The target is bS20, a protein of the small ribosomal subunit in Bacillota: MPNIKSAEKRMKTSAIQRLRNRSRRSALKTAVKKLEKAMGTGVDKAEELLAVTMKELDQAAAAGVIHKNTAARKKSRLMKKINALKQAAAE

The starting binder is a 116-residue nanobody: EVQLVESGGGLVQAGGSLRLSCAASGSSFSPYQMGWYRQAPGKQRVVVASIFSNGFINYSNSVKGRFTISRDNAKNTVYLQMNSLKPEDTAVYYCWLLTEDGRAYWGQGTQVTVSS

A model of the two together, with the target as the first chain:
Amino acid sequence: MPNIKSAEKRMKTSAIQRLRNRSRRSALKTAVKKLEKAMGTGVDKAEELLAVTMKELDQAAAAGVIHKNTAARKKSRLMKKINALKQAAAE
Amino acid sequence: EVQLVESGGGLVQAGGSLRLSCAASGSSFSPYQMGWYRQAPGKQRVVVASIFSNGFINYSNSVKGRFTISRDNAKNTVYLQMNSLKPEDTAVYYCWLLTEDGRAYWGQGTQVTVSS
Repeated sequence: MPNIKSAEKRMKTSAIQRLRNRSRRSALKTAVKKLEKAMGTGVDKAEELLAVTMKELDQAAAAGVIHKNTAARKKSRLMKKINALKQAAAE
Repeated sequence: EVQLVESGGGLVQAGGSLRLSCAASGSSFSPYQMGWYRQAPGKQRVVVASIFSNGFINYSNSVKGRFTISRDNAKNTVYLQMNSLKPEDTAVYYCWLLTEDGRAYWGQGTQVTVSS
């Protein structure tokens, strides 16, 4: 049977984990918004921000905030979108 | 397969206005970004304005305050209202669609000519 001290430790640990996961979701949302703004105005900036967004996706998958397969699919789709924009800009 | 059909181009005097339309039609697709690029004679195609599926809008600095992009939620149609036109706005304007799975489509282009 867990004692009162063990239950309190589990509650604190769970609360800290929820805050970290919320922060990771927020960071990912912010990175995507910045990337989308750059995709609409300048390909060079979009390429810089792609690396940041890829890192945020990997970190979210590592923390279990999203599945690894979801992160891989989002990364692949973002790369395809950026490549399409690069081709459009070079034309 | 997606087809993009532009309309609304033409000849207009400096200071005038034009409204471009672009209708997307075809098989099942999930739009991610729609918008407008333009290509002036002898130059590269450059972005003018875009609208994302979440409603986020971007403009190039050269058109901000003069051009307005909008979208018809029901019809997969995007519009570009072009006000206070200048001779440097003369170009072929291309509609653009980027799908959620990363496929890109271009329209055939519509000529906009702004005389001084």

The site spans two helical stretches of the target. One carries Glu36, Lys37, Met39, Gly40 and Thr41, and mostly faces the nanobody's CDR2 loop. The other runs from Arg77 to Ala88 and faces CDR3 and parts of the framework, with the target's Glu91 in a loop just beyond. Residues are numbered sequentially along each chain, not by an antibody scheme.

Every structure and binding effect here is a computational prediction, with nothing measured in the lab. Swaps are always in the binder, and each variant is compared with the baseline, the best design up to that point.

What does N54S/G102A/A104K do across CDR2 and CDR3? Predicted affinity is lower. In the starting design, the binder's Asn54 hydrogen-bonds to the target's Glu36, while Gly102 only grazes the target's Lys80 and Lys81, and Ala104 its Ala84. The variant has no reliable bound pose, and the three swaps cannot be judged separately.

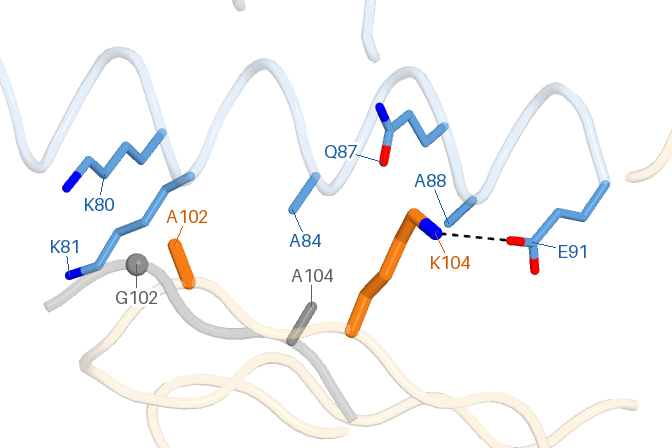
G102A and A104K near the target's Lys80, Lys81, Ala84 and Glu91, with old side chains gray, new ones orange and target residues blue. Dashes in these pictures mark polar contacts in a single prediction; the description keeps to bonds found in a majority of the models.

How about G102R by itself? This also lowers predicted affinity, and the model cannot place the binder with confidence. Arginine brings bulk and positive charge close to the target's Lys80 and Lys81. Since alanine here was also part of a losing variant, the loop may need glycine's small size or flexibility.

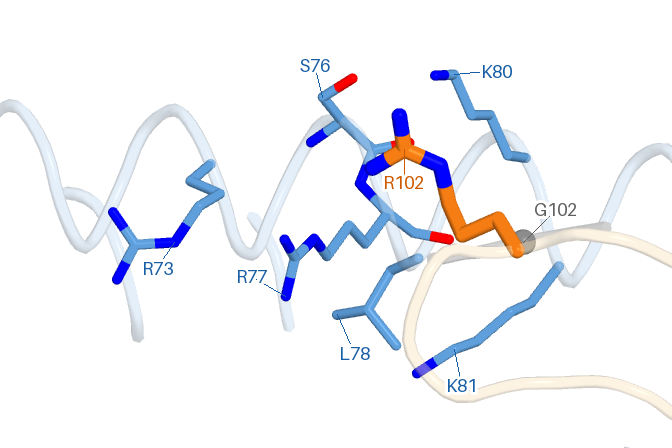
G102R laid onto the baseline pose, near the target's Arg77, Lys80 and Lys81.

What happens with Y59F, which removes a hydroxyl in CDR2? Predicted affinity is essentially unchanged. Tyr59 only brushes the target's Thr41, and phenylalanine makes no lasting contact, so the hydroxyl seems to matter little. The baseline keeps its tyrosine.

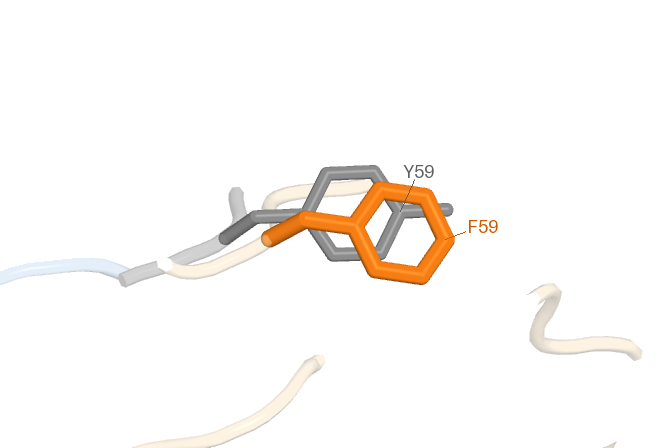
Y59F, with no target residue close enough to be drawn.

And P31I/N54S, one swap each in CDR1 and CDR2? Predicted affinity is higher, and this becomes the baseline. Ser54 keeps the hydrogen bond to the target's Glu36 with a shorter side chain. Neither proline nor isoleucine at binder position 31 touches the target consistently, and the framework's Val47 loses contact with the target's Thr41. The contacts don't explain the gain, and neither swap can claim it alone.

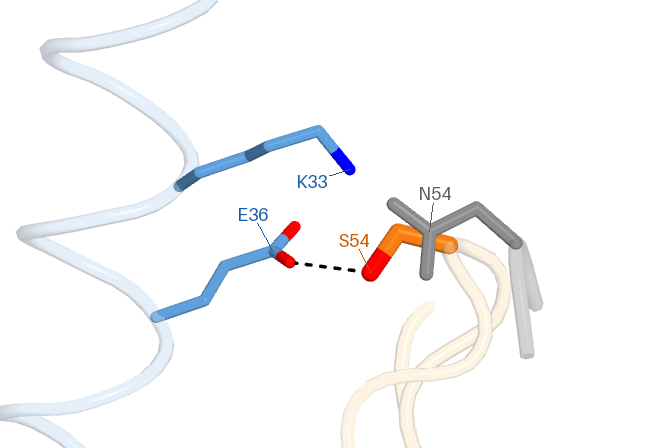
N54S beside the target's Lys33 and Glu36.

How does Y32E fare in CDR1? Predicted affinity falls sharply. Tyr32 reaches both target helices, hydrogen-bonding to Glu36 and resting against Glu36, Met39 and Lys81. With glutamate, no dependable pose emerges. Losing the ring probably removes that bridge, and a negative charge near Glu36 may add to the cost.

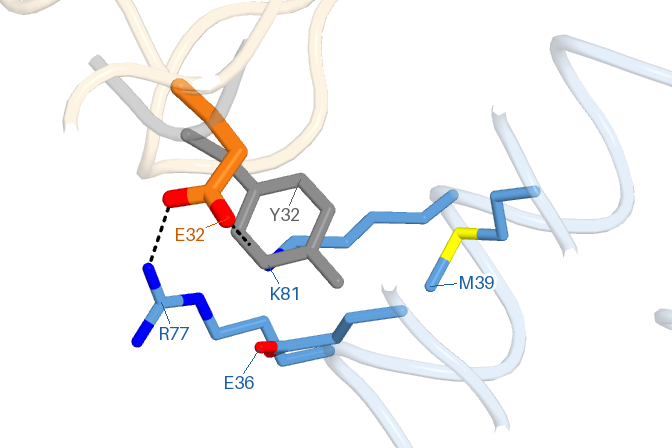
Y32E among the target's Glu36, Met39, Arg77 and Lys81.

What about L98V, from one hydrophobic residue to another in CDR3? Predicted affinity is much lower, and the binding pose becomes uncertain. Leu98 lies against the target's Lys81, whose long hydrocarbon stem makes a good partner for a nonpolar side chain. Valine is shorter and branches closer to the backbone, so it may be unable to fill the same space.

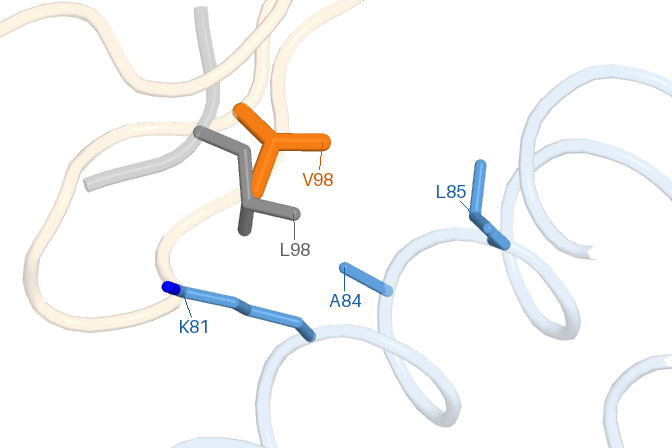
L98V near the target's Lys81, Ala84 and Leu85.

Where does N58L/L98E lead? To a large drop in predicted affinity. In this baseline, Asn58 of CDR2 sits against the target's Gly40, and Leu98 against its Lys81. Glutamate could in principle pair with that lysine, but the model finds no convincing complex. Loss of leucine's packing is a plausible cause, though N58L may contribute.

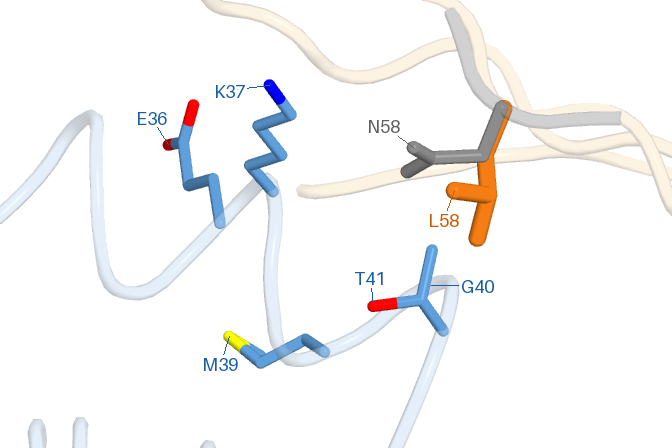
N58L laid onto the baseline pose, near the target's Lys37, Gly40 and Thr41.

What comes of two glutamines, S54Q/L98Q? Predicted affinity is again far lower, with no settled pose. The variant lengthens the side chain that hydrogen-bonds to the target's Glu36 and puts a polar amide where leucine met its Lys81. Either could hurt, but the result fits a need for leucine's shape and nonpolar surface at position 98.

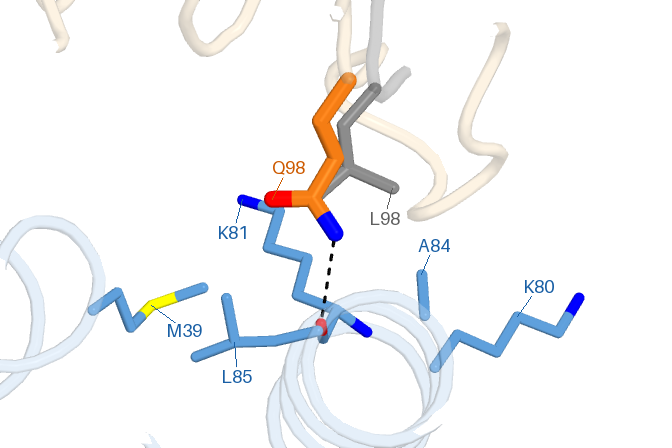
L98Q near the target's Met39, Lys81 and Leu85.

How does the binder respond to Y32N/N58Q? Its predicted affinity drops steeply, and it has no well-defined placement. Asparagine can form hydrogen bonds but lacks the reach and flat face that Tyr32 offers the target's Glu36, Met39 and Lys81. Glutamine also adds length opposite the target's Gly40, so the blame cannot be divided.

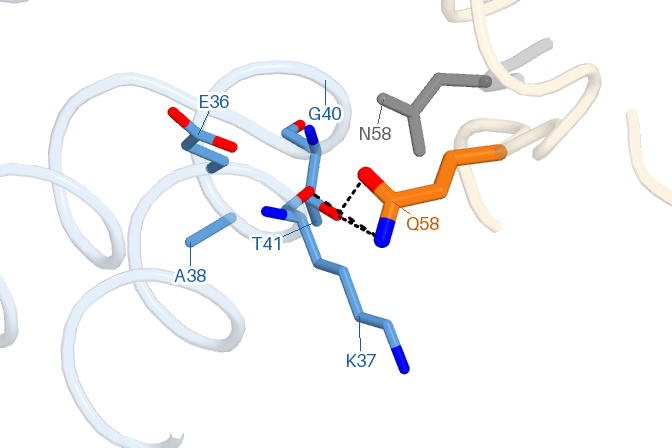
N58Q near the target's Glu36, Lys37, Gly40 and Thr41.

And Y32Q alone? Predicted affinity is much lower, once more without a trustworthy pose. Glutamine is neutral, so repulsion from the target's Glu36 cannot be the general explanation at this position. What glutamate, asparagine and glutamine all lack is the aromatic ring that lies against the target's Met39 and Lys81.

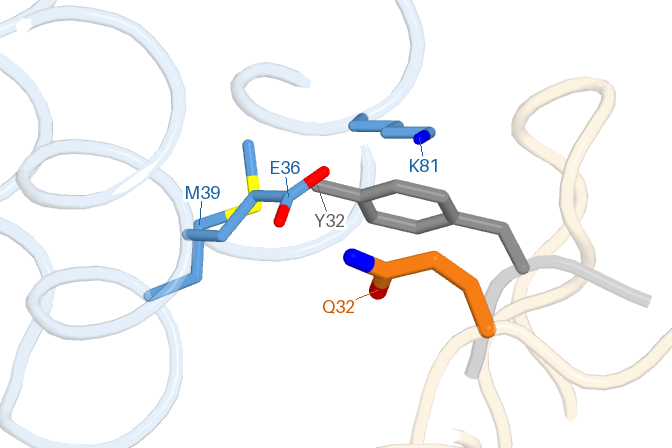
Y32Q among the target's Glu36, Met39 and Lys81.

What does F56T do in CDR2? Predicted affinity is much higher, making this the new baseline. Phe56 rested on the target's Glu36, whereas threonine hydrogen-bonds to it and also packs against the target's Lys37. A compact side chain seems to suit this charged patch better than a large ring. The gain comes even though Tyr32 gives up its contacts with Glu36, which suggests that the tyrosine's packing on Met39 and Lys81 matters more than its hydrogen bond.

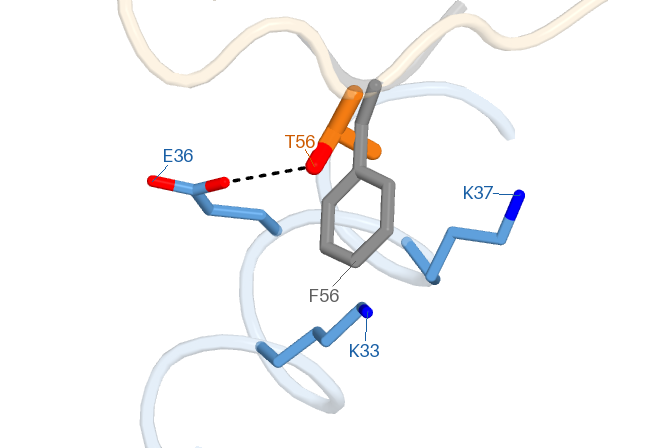
F56T beside the target's Lys33, Glu36 and Lys37.

What is the effect of F52E/N58F/L98P? Predicted affinity plunges, and the pose is unresolved. In the baseline, Phe52 of CDR2 covers the target's Glu36 and Met39, Asn58 lies along its Lys37, Gly40 and Thr41, and Leu98 meets its Lys81. The swaps put an acid beside an acid, a bulky ring against a helix and a rigid proline in CDR3. Any of these could be responsible.

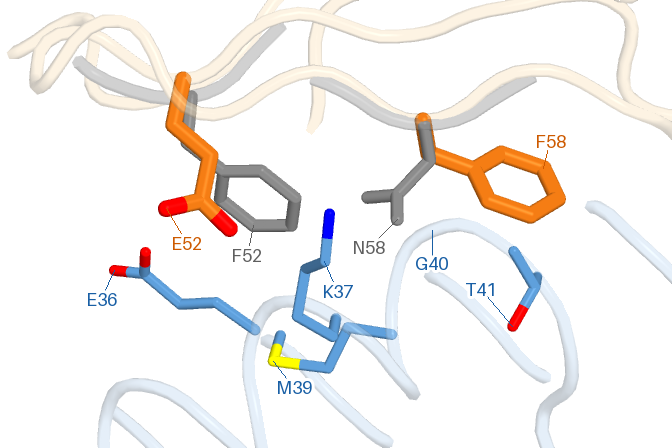
N58F and F52E laid onto the baseline pose, near the target's Glu36, Met39 and Gly40.

How does F52I/Y59P turn out? Predicted affinity is far lower. Ile52 still touches the target's Glu36 but misses Met39, while Pro59, like the tyrosine, only skims the target's Thr41. Elsewhere, the binder loses hydrogen bonds from Thr56 to Glu36 and from the Glu100 backbone to Lys81, along with Trp96's contact with Ala84. The ring at position 52 may help seat the whole interface, though proline could also distort CDR2.

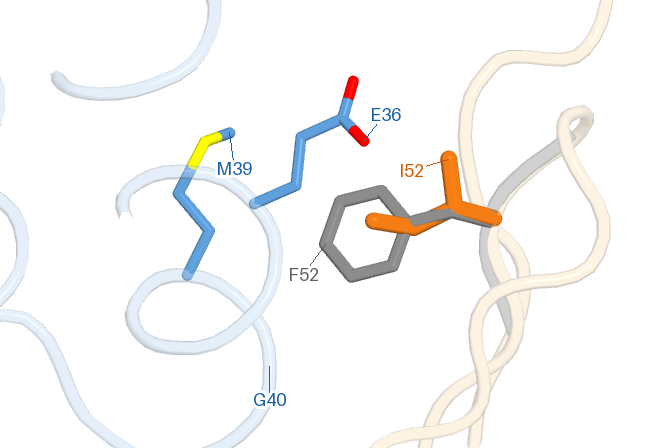
F52I beside the target's Glu36, Met39 and Gly40.

What about S54Y/D101R? The pair lowers predicted affinity by a wide margin. Tyr54 leans on the target's Glu36 and hydrogen-bonds to its backbone, but Phe52 and Thr56 lose their hold on that residue, perhaps displaced by the larger side chain. In CDR3, Asp101 lightly touched the target's Arg77 and Lys80, and arginine now puts a like charge near Arg77. Both crowding and repulsion are plausible.

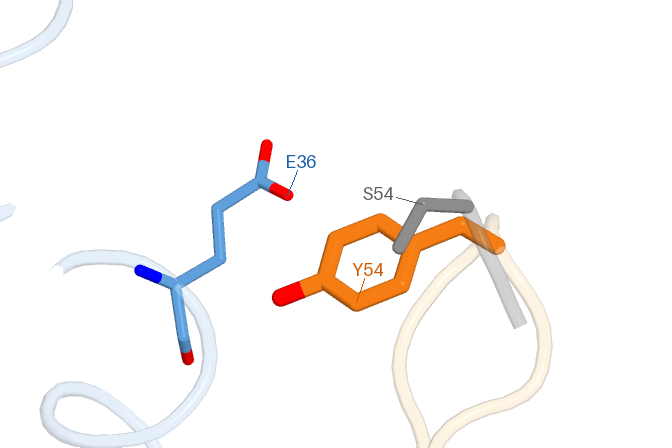
S54Y beside the target's Glu36.

What happens with T56V/N58A/A104K? Predicted affinity rises, and all three swaps enter the baseline. Val56 gives up threonine's hydrogen bond but packs on the target's Glu36 and Lys37, so compact shape may count for more here than the hydroxyl. Of asparagine's contacts, Ala58 keeps only the target's Gly40. Where Ala104 barely reached the target's Ala84, lysine lies along Ala84 and Gln87 and forms a salt bridge with Glu91.

Elsewhere, the binder's Tyr32 regains its contacts with Glu36 and Trp106 hydrogen-bonds to Glu91, while Arg45 leaves Glu91 and Trp96 leaves Ala84. The salt bridge is an appealing explanation, but no swap is isolated. With N54S and A104K both now accepted, G102A looks the likeliest problem in the first variant, although the backgrounds differ.

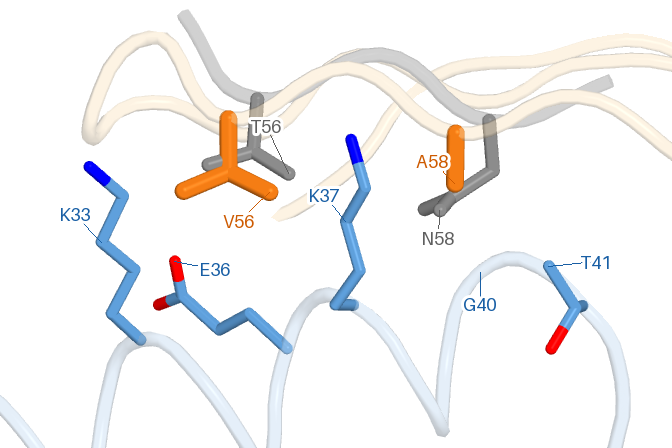
N58A and T56V near the target's Glu36, Lys37, Gly40 and Thr41.

How does S54P fare? Predicted affinity is much lower, and the model no longer settles on a complex. Proline has no donor to replace serine's hydrogen bond to the target's Glu36, and it restricts the CDR2 backbone. Either effect could explain the loss.

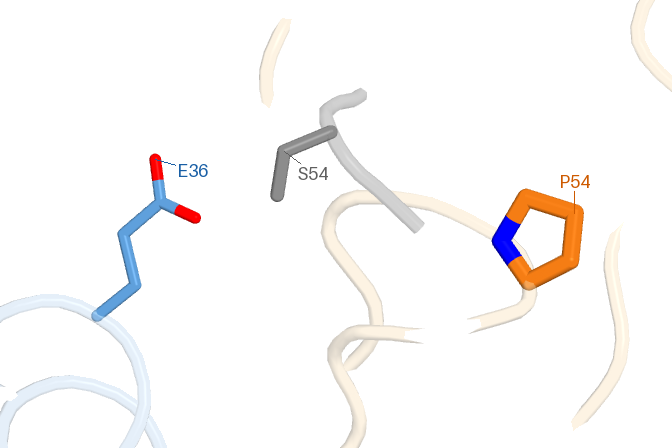
S54P laid onto the baseline pose, beside the target's Glu36.

And Y32N/D101Y? Predicted affinity falls a long way, with no credible pose. The variant removes Tyr32's bridge across the target's Glu36, Met39 and Lys81, and replaces the acid near its Arg77 and Lys80 with a neutral ring. The other swaps at position 32 make the missing tyrosine a likely cause, leaving the effect of D101Y unknown.

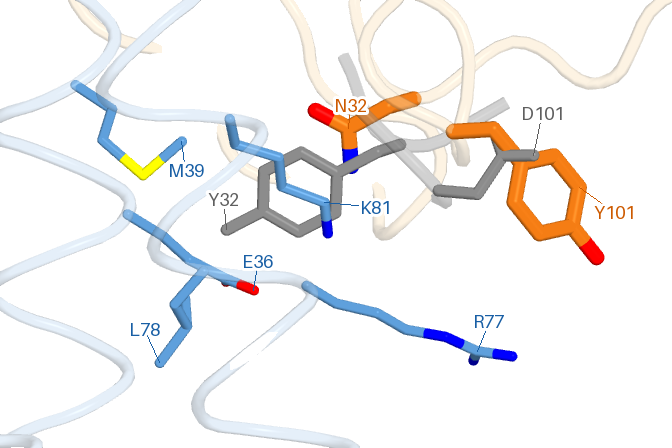
Y32N and D101Y near the target's Glu36, Met39, Arg77 and Lys81.

The best design overall carries P31I/N54S/F56V/N58A/A104K. It has a confidently modelled interface and much higher predicted affinity than the start: EVQLVESGGGLVQAGGSLRLSCAASGSSFSIYQMGWYRQAPGKQRVVVASIFSSGVIAYSNSVKGRFTISRDNAKNTVYLQMNSLKPEDTAVYYCWLLTEDGRKYWGQGTQVTVSS

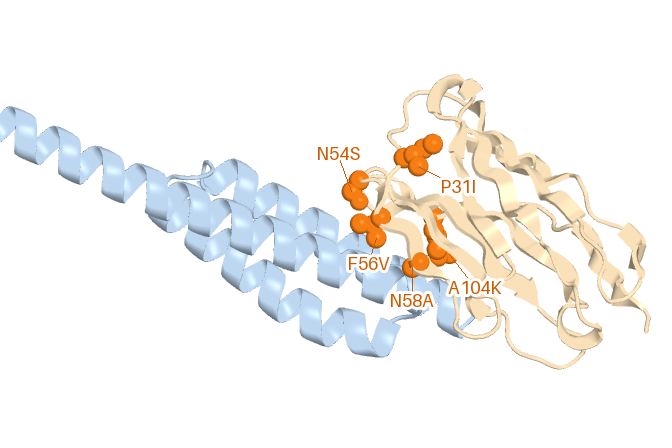
The final complex, with the target pale blue, the binder pale orange and side chains that differ from the start as orange spheres.

So what does this target want from a binder? The predictions favor a core of Tyr32 bridging the two helices, Leu98 against the target's Lys81 and, less certainly, Phe52 over its Glu36 and Met39. Around that core, they favor compact CDR2 side chains: a small hydrogen-bond donor at 54 for Glu36, threonine or valine at 56 against Glu36 and Lys37, and a small residue at 58 opposite Gly40. The evidence for serine at 54 and alanine at 58 comes from combined swaps.

Along the second helix, the favored design matches charges, pairing the binder's Glu100 with Lys81 and its Lys104 with Glu91. The binder's Tyr37, Trp96 and Trp106 cover the target's nonpolar Leu85 and Ala88, though these positions and Glu100 were never varied.

The predictions argue against trading Tyr32 for a nonaromatic polar residue, shortening Leu98 or making it polar, and placing proline at 54. More tentatively, they discourage bulk at 54 and 58, any replacement of Gly102, and arginine at 101 or 102, where the target is already positively charged.